# Reshaping a nanobody against GemA

The target is the regulatory protein GemA from Burkholderiales, possibly one domain of it: MANHTAAIHILKTKLRLDDDAYRGLLADVVGKRSCSDMSADELLTVRGHLERLVKSYGLPVDGVTRRRRMSPEQFAAARKGLSPRERKVWALWNNLGRAGLVNDTSDRALDHYVGRQVHVSALRFCTGAQLDTLIESLKAWLGRAPK

The starting binder is a nanobody: QVQLQESGGGLVQAGGSLRLSCAASGNSKLGLIVGWYRQAPGKERELVASILSTVVTAYADSVKGRFTISRDNAKNTVYLQMNSLKPEDTAVYYCAADGSGGLFFGPGDEEAYAYWGQGTQVTVSS

In silico complex, binder last:
């Protein structure tokens, strides 16, 4: 709990994010601009995102992960992070937001879209086939962007 | 709505240098992550270089040490300095930008880039 906020600030520094970029990233990930407004689950989500971004740019994550031992339950939860298909859905959703086709790119707004398209209450409940349906729907929508 | 324009491509002899530019038009801001991709005839498009904000960069192994990506926020422009060019660097080079970094999992996540330029041809003769 207390370690997530400290880890997030270390990761922000490793990524060399200024405040505007950092707060924009927080808003994109969990719909909030400050860690002080976040639940423990939201902090974990942000931390996980930043850790993946640090790793993908070849930056060290030491000093953040070395002080943690994952329990079997935490390890199982980390393995249930976003799948490649779920990440693709989010990427397309955010692209629609950048194109001005979607005004609210929050988790809740995406779950409403998911409910309308494939009739489950949240993205995490989608089967692979349902995710493929969402991906094709979002691609088609983005391809119709006339702006 | 972001429109991207690449410039600086052309024909150059092996060992030579080129500097590509990618500028966003209008009041549009380049996003948090900007990448350069390239596609040679008959091949898949591949990541060349990416920059996160202004400092953190990633490069394909094939260009590391020869290419440098940089960003000038005042000019809203990203550059790719290409030195020690080889014939295998011949390709169409594309600039790609995304303004949302939150769900962008890395420089190779091609689907996360919202905006793409039309491409600029780079031809390296032996």
């Amino acid at each position: 709990m207390a370690n997530h906020t400290a880890a997030i600030h270390i990761l922000k520094t490793k990524l060399r994010l200024d405040d505007d970029a950092y707060r924009g990233l927080l808003a994109d990930v969990v719909g909030k601009r400050s860690c002080s407004d976040m639940s423990a689950d939201e902090l974990l989500t942000v931390r996980g995102h930043l850790e993946r971004l640090v790793k993908s740019y070849g930056l060290p994550v030491d000093g953040v992960t070395r002080r943690r031992r994952m329990s079997p339950e935490q390890f199982a939860a980390a393995r249930k992070g976003l799948s490649p298909r779920e990440r693709k859905v989010w990427a397309l959703w955010n692209n629609l937001g950048r194109a001005g086709l979607v005004n609210d790119t929050s988790d809740r707004a995406l779950d409403h879209y998911v409910g309308r398209q494939v009739h489950v209450s949240a993205l995490r409940f989608c089967t692979g086939a349902q995710l493929d349906t969402l991906i094709e729907s979002l691609k088609a929508w983005l391809g119709r962007a006339p702006k | 709505q972001v429109q991207l324009q690449e410039s600086g491509g052309g024909l150059v002899q092996a060992g030579g240098s080129l500097r590509l530019s990618c500028a966003a038009s209008g009041n549009s801001k380049l996003g948090l992550i900007v990448g350069w991709y390239r596609q040679a005839p008959g091949k898949e498009r591949e990541l060349v270089a990416s920059i996160l904000s202004t400092v953190v960069t990633a490069y394909a192994d094939s260009v590391k040490g020869r290419f440098t990506i940089s960003r000038d926020n005042a000019k809203n422009t990203v550059y790719l300095q290409m030195n020690s060019l080889k014939p295998e660097d011949t390709a169409v080079y594309y600039c790609a930008a995304d303004g949302s970094g939150g769900l962008f999992f890395g420089p190779g996540d091609e689907e996360a880039y919202a905006y793409w330029g039309q491409g600029t041809q780079v031809t390296v003769s032996s």

The site includes GemA's helical residues Leu15, Leu25, His49, Arg52, Ser56 and Tyr57, and its loop residues Arg16, Leu17 and Leu59. The nanobody meets it with the loops CDR1, CDR2 and CDR3.

All structures and binding outcomes here are computed, not measured. Numbering is sequential along each chain, not by an antibody scheme. Each candidate mutates the best nanobody so far, called the template.

## Candidate 1

Ser50 in CDR2 hydrogen-bonds to GemA's Tyr57. What does Ser50 to Leu do?

The modelled interaction gets weaker, so Ser50 stays. No reliable pose emerges, but losing the bonding hydroxyl and adding bulk are plausible causes.

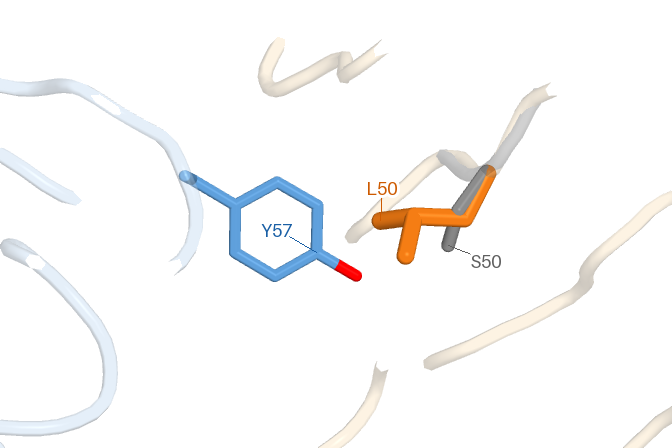
Ser50 to Leu on the earlier pose beside GemA's Tyr57, with the old side chain gray, the new orange and the target's residues blue. Only one of the repeated predictions is pictured each time, with dashes for its possible hydrogen bonds; the text goes by what most predictions agree on, which may be fewer bonds.

## Candidate 2

Leu52 in CDR2 rests against GemA's Leu15 and Tyr57. In CDR3, Leu103 and Phe104 graze GemA's His49 and Leu53 respectively, while Phe105 meets its Arg52 and bonds through the backbone to its Ser56. What follows from Leu52 to Lys, Leu103 to Met, Phe104 to Tyr and Phe105 to Met?

Together they weaken the modelled interaction and are dropped. The pose is uncertain; a charge in a nonpolar patch may hurt, but no mutation is isolated.

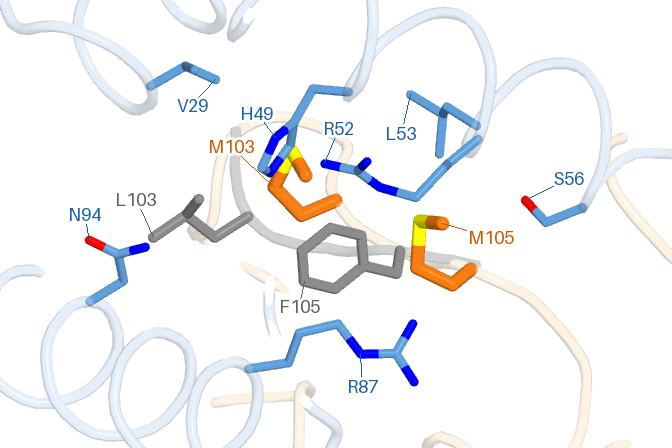
Phe105 to Met and Leu103 to Met on the earlier pose, with GemA's His49, Arg52 and Ser56.

## Candidate 3

Val56 in CDR2 nestles among GemA's Leu15, Arg16, Tyr57 and Leu59. How does Val56 to Ile fare?

The modelled interaction is about the same, and Val56 stays. Isoleucine keeps those neighbors, while a shifted pose lets binder Ser53 bond to GemA's Arg16 backbone. Either branched side chain seems to fit.

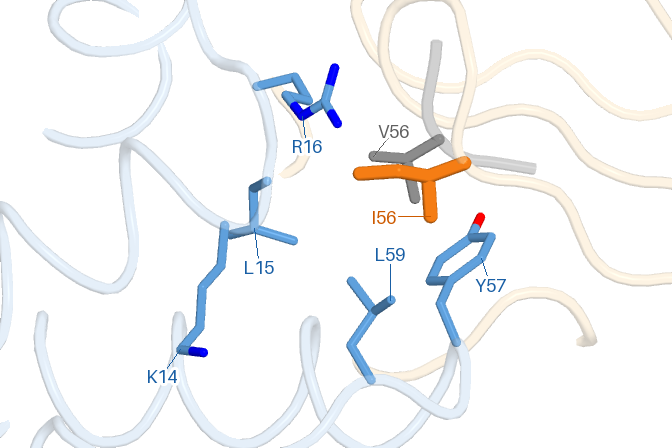
Val56 to Ile with GemA's Leu15, Arg16, Tyr57 and Leu59.

## Candidate 4

Leu32 in CDR1 contacts GemA's Leu17 and Leu25, and Ser100 in CDR3 brushes its Asp28. What comes of Leu32 to Val with Ser100 to Gln?

Predicted strength hardly changes, so the template stands. Without a dependable pose, contacts cannot explain why.

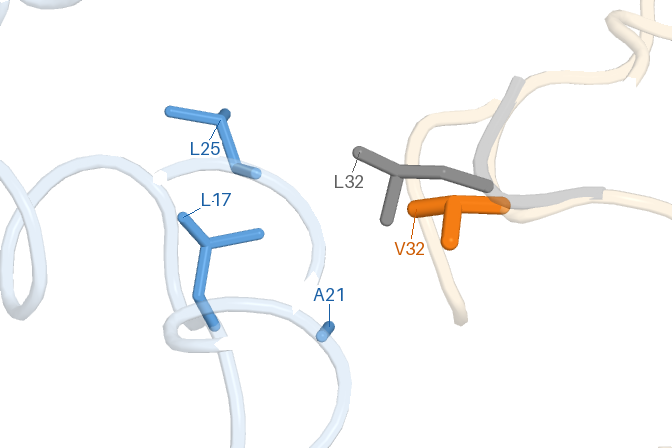
Leu32 to Val on the earlier pose, with GemA's Leu17, Ala21 and Leu25.

## Candidate 5

Ser53 in CDR2 only skims GemA's Arg16. What happens with Ser53 to Trp?

The modelled interaction gets stronger, making this the template. In a shifted pose, Trp53 hydrogen-bonds to GemA's Asp18 and lies against that residue and Ala21. The indole probably suits this spot by pairing an NH donor with a broad nonpolar face.

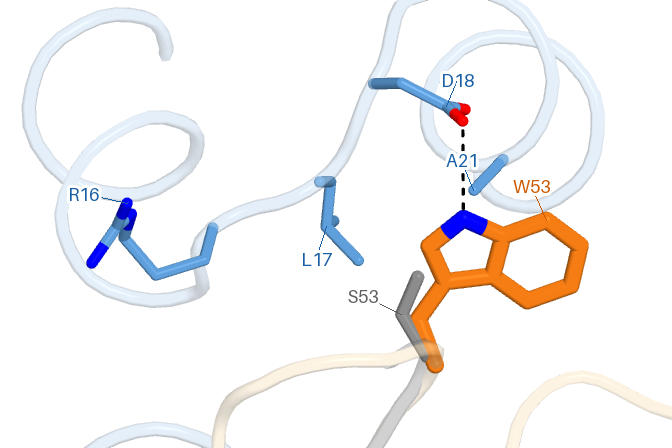
Ser53 to Trp, with the old binder laid onto the new pose near GemA's Arg16, Asp18 and Ala21.

## Candidate 6

Binder Leu32 contacts GemA's Leu25, Ser50 bonds to and touches its Tyr57, Val55 in CDR2 leans on its Arg16, and Gly101 in CDR3 grazes its Asp28. How do Leu32 to Val, Ser50 to Thr, Val55 to Leu and Gly101 to Asp fare?

The modelled interaction gets much weaker, and the set is discarded. No trustworthy pose results. Binder Asp101 might repel GemA's Asp28, though any of the mutations could contribute.

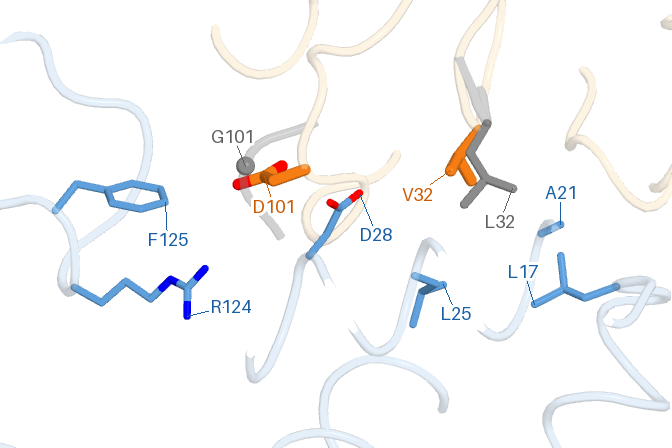
Gly101 to Asp and Leu32 to Val on the earlier pose, with GemA's Leu17, Leu25 and Asp28.

## Candidate 7

Ile33 in CDR1 lightly touches GemA's Leu53 and Tyr57, and Val55 rests on its Arg16. What do Ile33 to Leu and Val55 to Ala do?

They greatly weaken the modelled interaction, and neither is kept. The pose is unresolved, but alanine may be too short to cover the arginine's nonpolar stem.

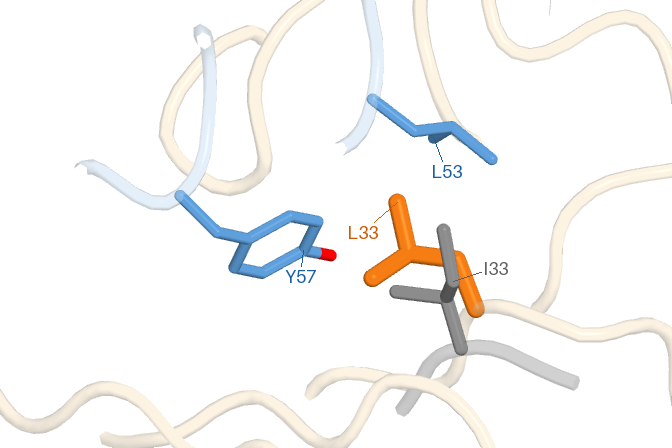
Ile33 to Leu with GemA's Leu53 and Tyr57.

## Candidate 8

From those same contacts, what about Ile33 to Asp with Val55 to Trp?

A much weaker modelled interaction leaves the template in place. With no settled pose, the cause is unclear: charge near GemA's Leu53 and crowding at its Arg16 are both possible.

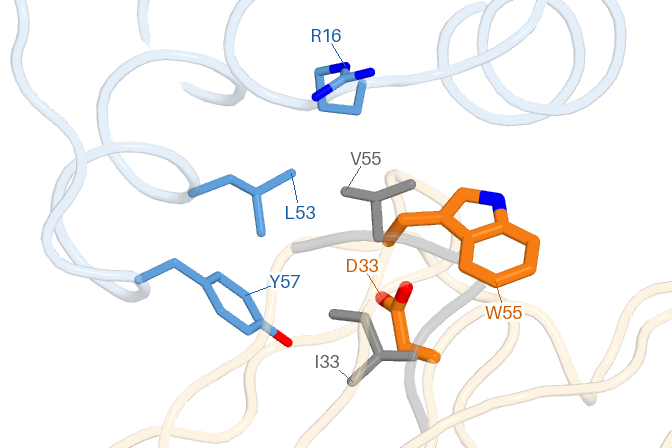
Val55 to Trp and Ile33 to Asp on the earlier pose, with GemA's Arg16, Leu53 and Tyr57.

## Candidate 9

Ser50 bonds to GemA's Tyr57, while Gly108 in CDR3 has no lasting target contact. What results from Ser50 to Phe with Gly108 to Trp?

The modelled interaction weakens sharply, so both are dropped. The pose is uncertain. As Leu50 also lost ground, this position probably needs a small polar residue, though Trp108 may share the blame.

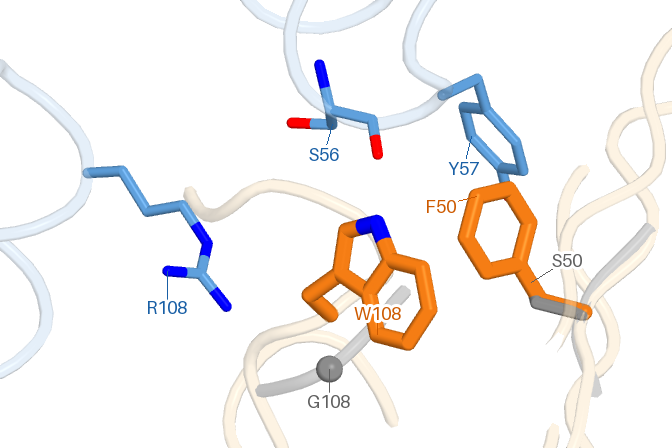
Ser50 to Phe and Gly108 to Trp on the earlier pose, with GemA's Ser56, Tyr57 and Arg108.

## Candidate 10

In CDR2, Leu52 contacts GemA's Leu15 and Tyr57, Trp53 engages its Asp18 and Ala21, and Thr57 brushes its Tyr57. Binder Ser100 skims GemA's Asp28. What do Leu52 to Ser, Trp53 to Lys, Thr57 to Ile and Ser100 to Thr bring?

The modelled interaction gets weaker, and the template stands. The nanobody docks differently: Ser52 and the Lys53 backbone bond to GemA's Asp28, Ile57 meets its Leu25 and Leu53, and binder Thr100 has no stable partner. These contacts apparently cannot replace the leucine and tryptophan packing.

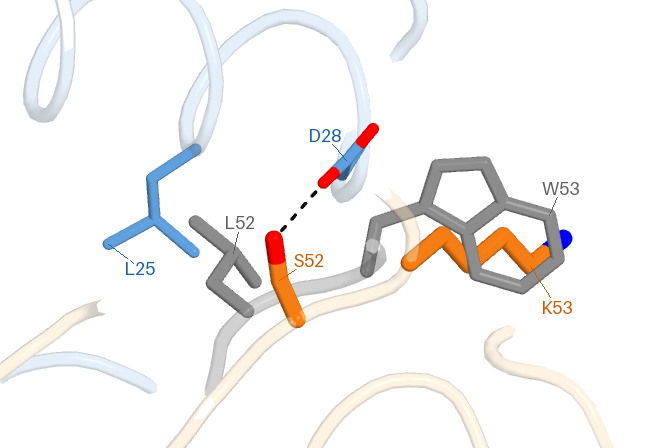
Trp53 to Lys and Leu52 to Ser, with the old binder laid onto the new pose near GemA's Leu25 and Asp28.

## Candidate 11

In the current template, Phe105 only grazes GemA's Ser56. How does Phe105 to Tyr fare?

The modelled interaction holds roughly level, so Phe105 remains. The pose shifts and Tyr105 lies against GemA's Arg52, but its hydroxyl finds no evident bonding partner.

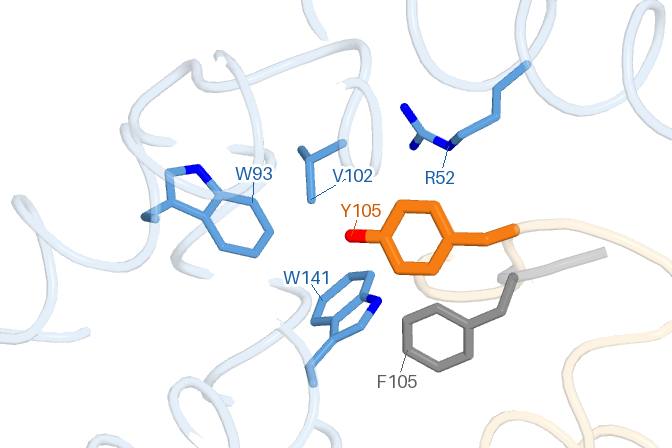
Phe105 to Tyr, with the old binder laid onto the new pose and GemA's Arg52, Trp93, Val102 and Trp141.

## Candidate 12

Ala58 in CDR2 sits against GemA's Tyr57. What does Ala58 to Lys do?

It strengthens the modelled interaction and joins the template. In a shifted pose, Lys58 keeps that contact and hydrogen-bonds to GemA's Ser56 backbone. Its long stem probably preserves packing while the amine reaches a carbonyl.

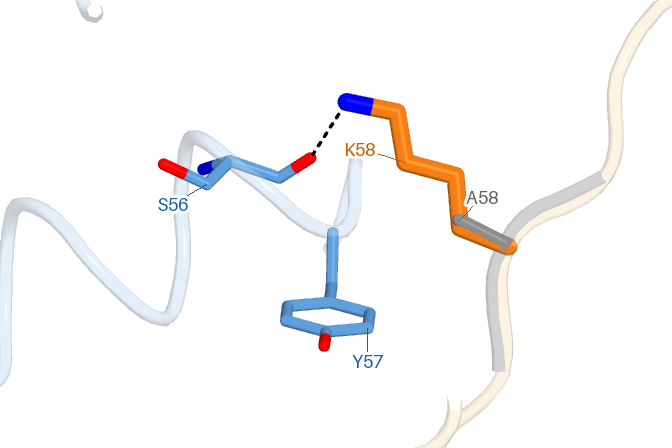
Ala58 to Lys, with the old binder laid onto the new pose near GemA's Ser56 and Tyr57.

## Candidate 13

Tyr113 in CDR3 makes no consistent contact with GemA. What follows from Tyr113 to Leu?

Predicted strength is essentially unchanged, and Tyr113 stays. Leu113 only brushes GemA's Arg116, suggesting a peripheral position.

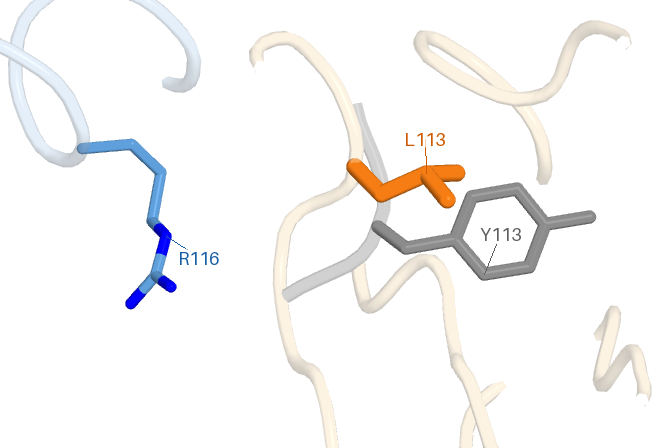
Tyr113 to Leu with GemA's Arg116.

## Candidate 14

Ile33 skims GemA's Leu53 and Tyr57, and the Gly101 backbone now bonds to GemA's Asp28 and His49. What happens with Ile33 to Gly and Gly101 to Met?

The modelled interaction gets stronger, and both enter the template. Gly33 has no regular partner, while Met101 covers GemA's Ala21 and Gly24 and keeps the Asp28 bond. As the pose shifts, the binder's Gly102 and Phe104 backbones bond to GemA's Asp28 and His49 respectively, and Ser50 gains packing against its Tyr57. Binder Leu32 and Leu103 leave GemA's Leu25 and Val29.

Methionine plausibly fills the space above small helical residues, but neither mutation is tested alone.

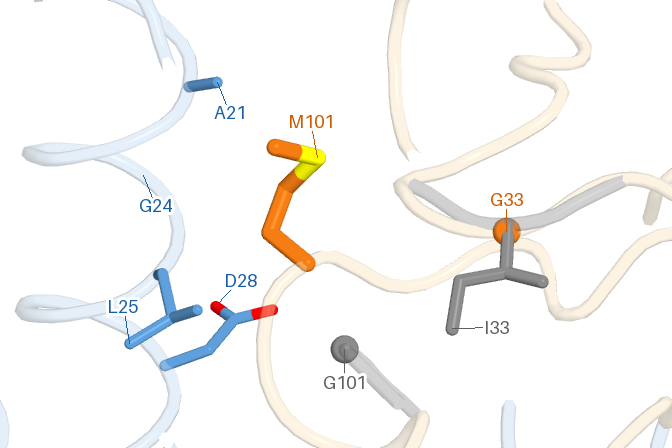
Gly101 to Met and Ile33 to Gly, with the old binder laid onto the new pose near GemA's Ala21, Gly24, Leu25 and Asp28.

## Candidate 15

Ser100 makes only glancing contact with GemA's Asp28. What comes of Ser100 to Gly?

The modelled interaction weakens, so the template stands. The pose shifts, yet Gly100 still grazes the same aspartate, leaving the loss unexplained by contacts.

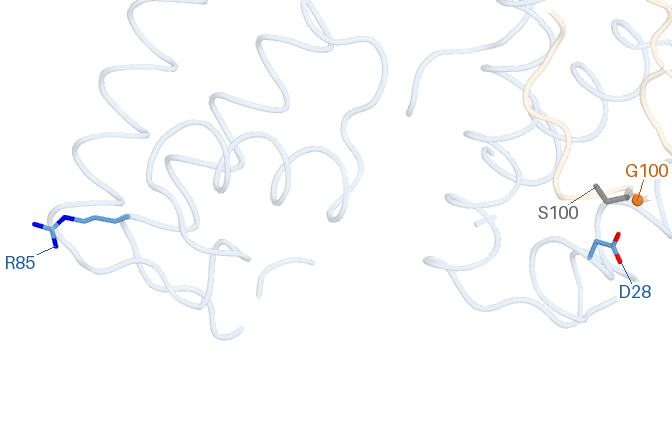
Ser100 to Gly with GemA's Asp28 and Arg85.

## Candidate 16

In CDR3, Asp98 lacks a stable target contact, Ser100 brushes GemA's Asp28, Leu103 meets its Lys88, and Phe105 rests on its His49, Arg52 and Pro84. How do Asp98 to Ser, Ser100 to Gly, Leu103 to Gly and Phe105 to Tyr fare?

The modelled interaction gets stronger, and all are kept. Tyr105 hydrogen-bonds to GemA's His49 while lying against it and Arg52. Binder Ser98 stays unengaged, and Gly100 and Gly103 skim GemA's Asp28 and His49. Binder Met101 gains GemA's Leu25, while Pro107 loses its contact with GemA's Ser56.

The new bond may help. However, Tyr105 alone was neutral on an earlier template and Gly100 alone was unfavorable, so the gain seems to depend on context.

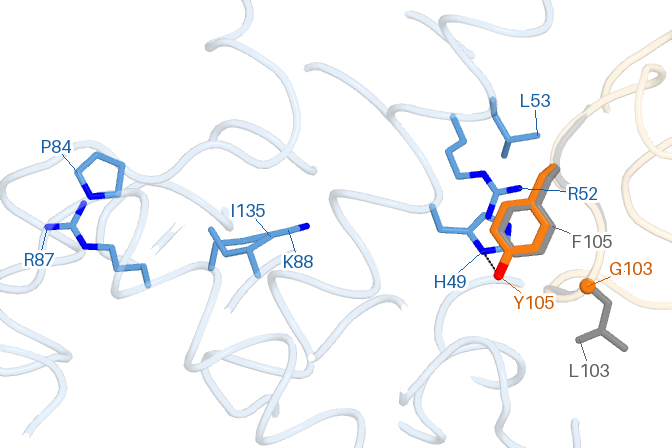
Phe105 to Tyr and Leu103 to Gly with GemA's His49, Arg52, Pro84 and Lys88.

## What GemA wants from a binder

Candidate 16 is the best design, with a confidently predicted interface and a far stronger modelled interaction than the start: QVQLQESGGGLVQAGGSLRLSCAASGNSKLGLGVGWYRQAPGKERELVASILWTVVTKYADSVKGRFTISRDNAKNTVYLQMNSLKPEDTAVYYCAASGGMGGFYGPGDEEAYAYWGQGTQVTVSS

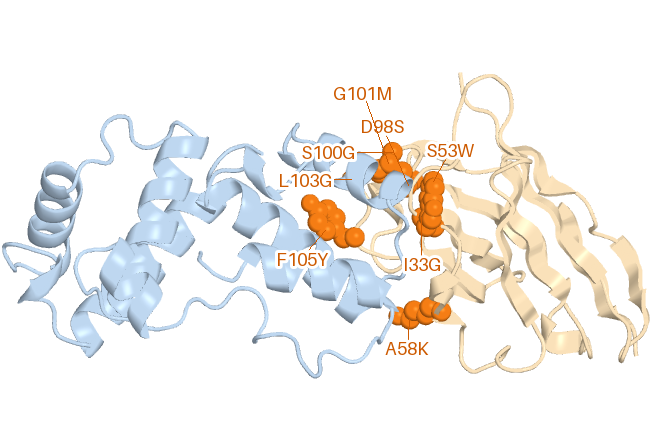
The final complex, with GemA pale blue, the nanobody pale orange and side chains that differ from the start as orange spheres.

In CDR2, the predictions favor surrounding GemA's Tyr57 with small, polar Ser50, nonpolar Leu52, Val or Ile at 56, and Lys58, which also reaches the target backbone. Trp53 supplies a ring and a donor for GemA's Asp18, and Val55 covers its Arg16.

In CDR3, they favor flexible, nonpolar Met101 along the target helix, backbone bonds to GemA's Asp28 and His49, and Tyr105 beside its His49 and Arg52. Binder Phe104 and Pro107 add packing around GemA's Tyr57. The CDR3 gains come only from combined mutations, including Gly33 in CDR1, so individual credit is uncertain.

The predictions disfavor bulky nonpolar residues at binder position 50. Combined mutations also caution against replacing Val55, making position 52 polar or charged, and putting aspartate at 33 or 101.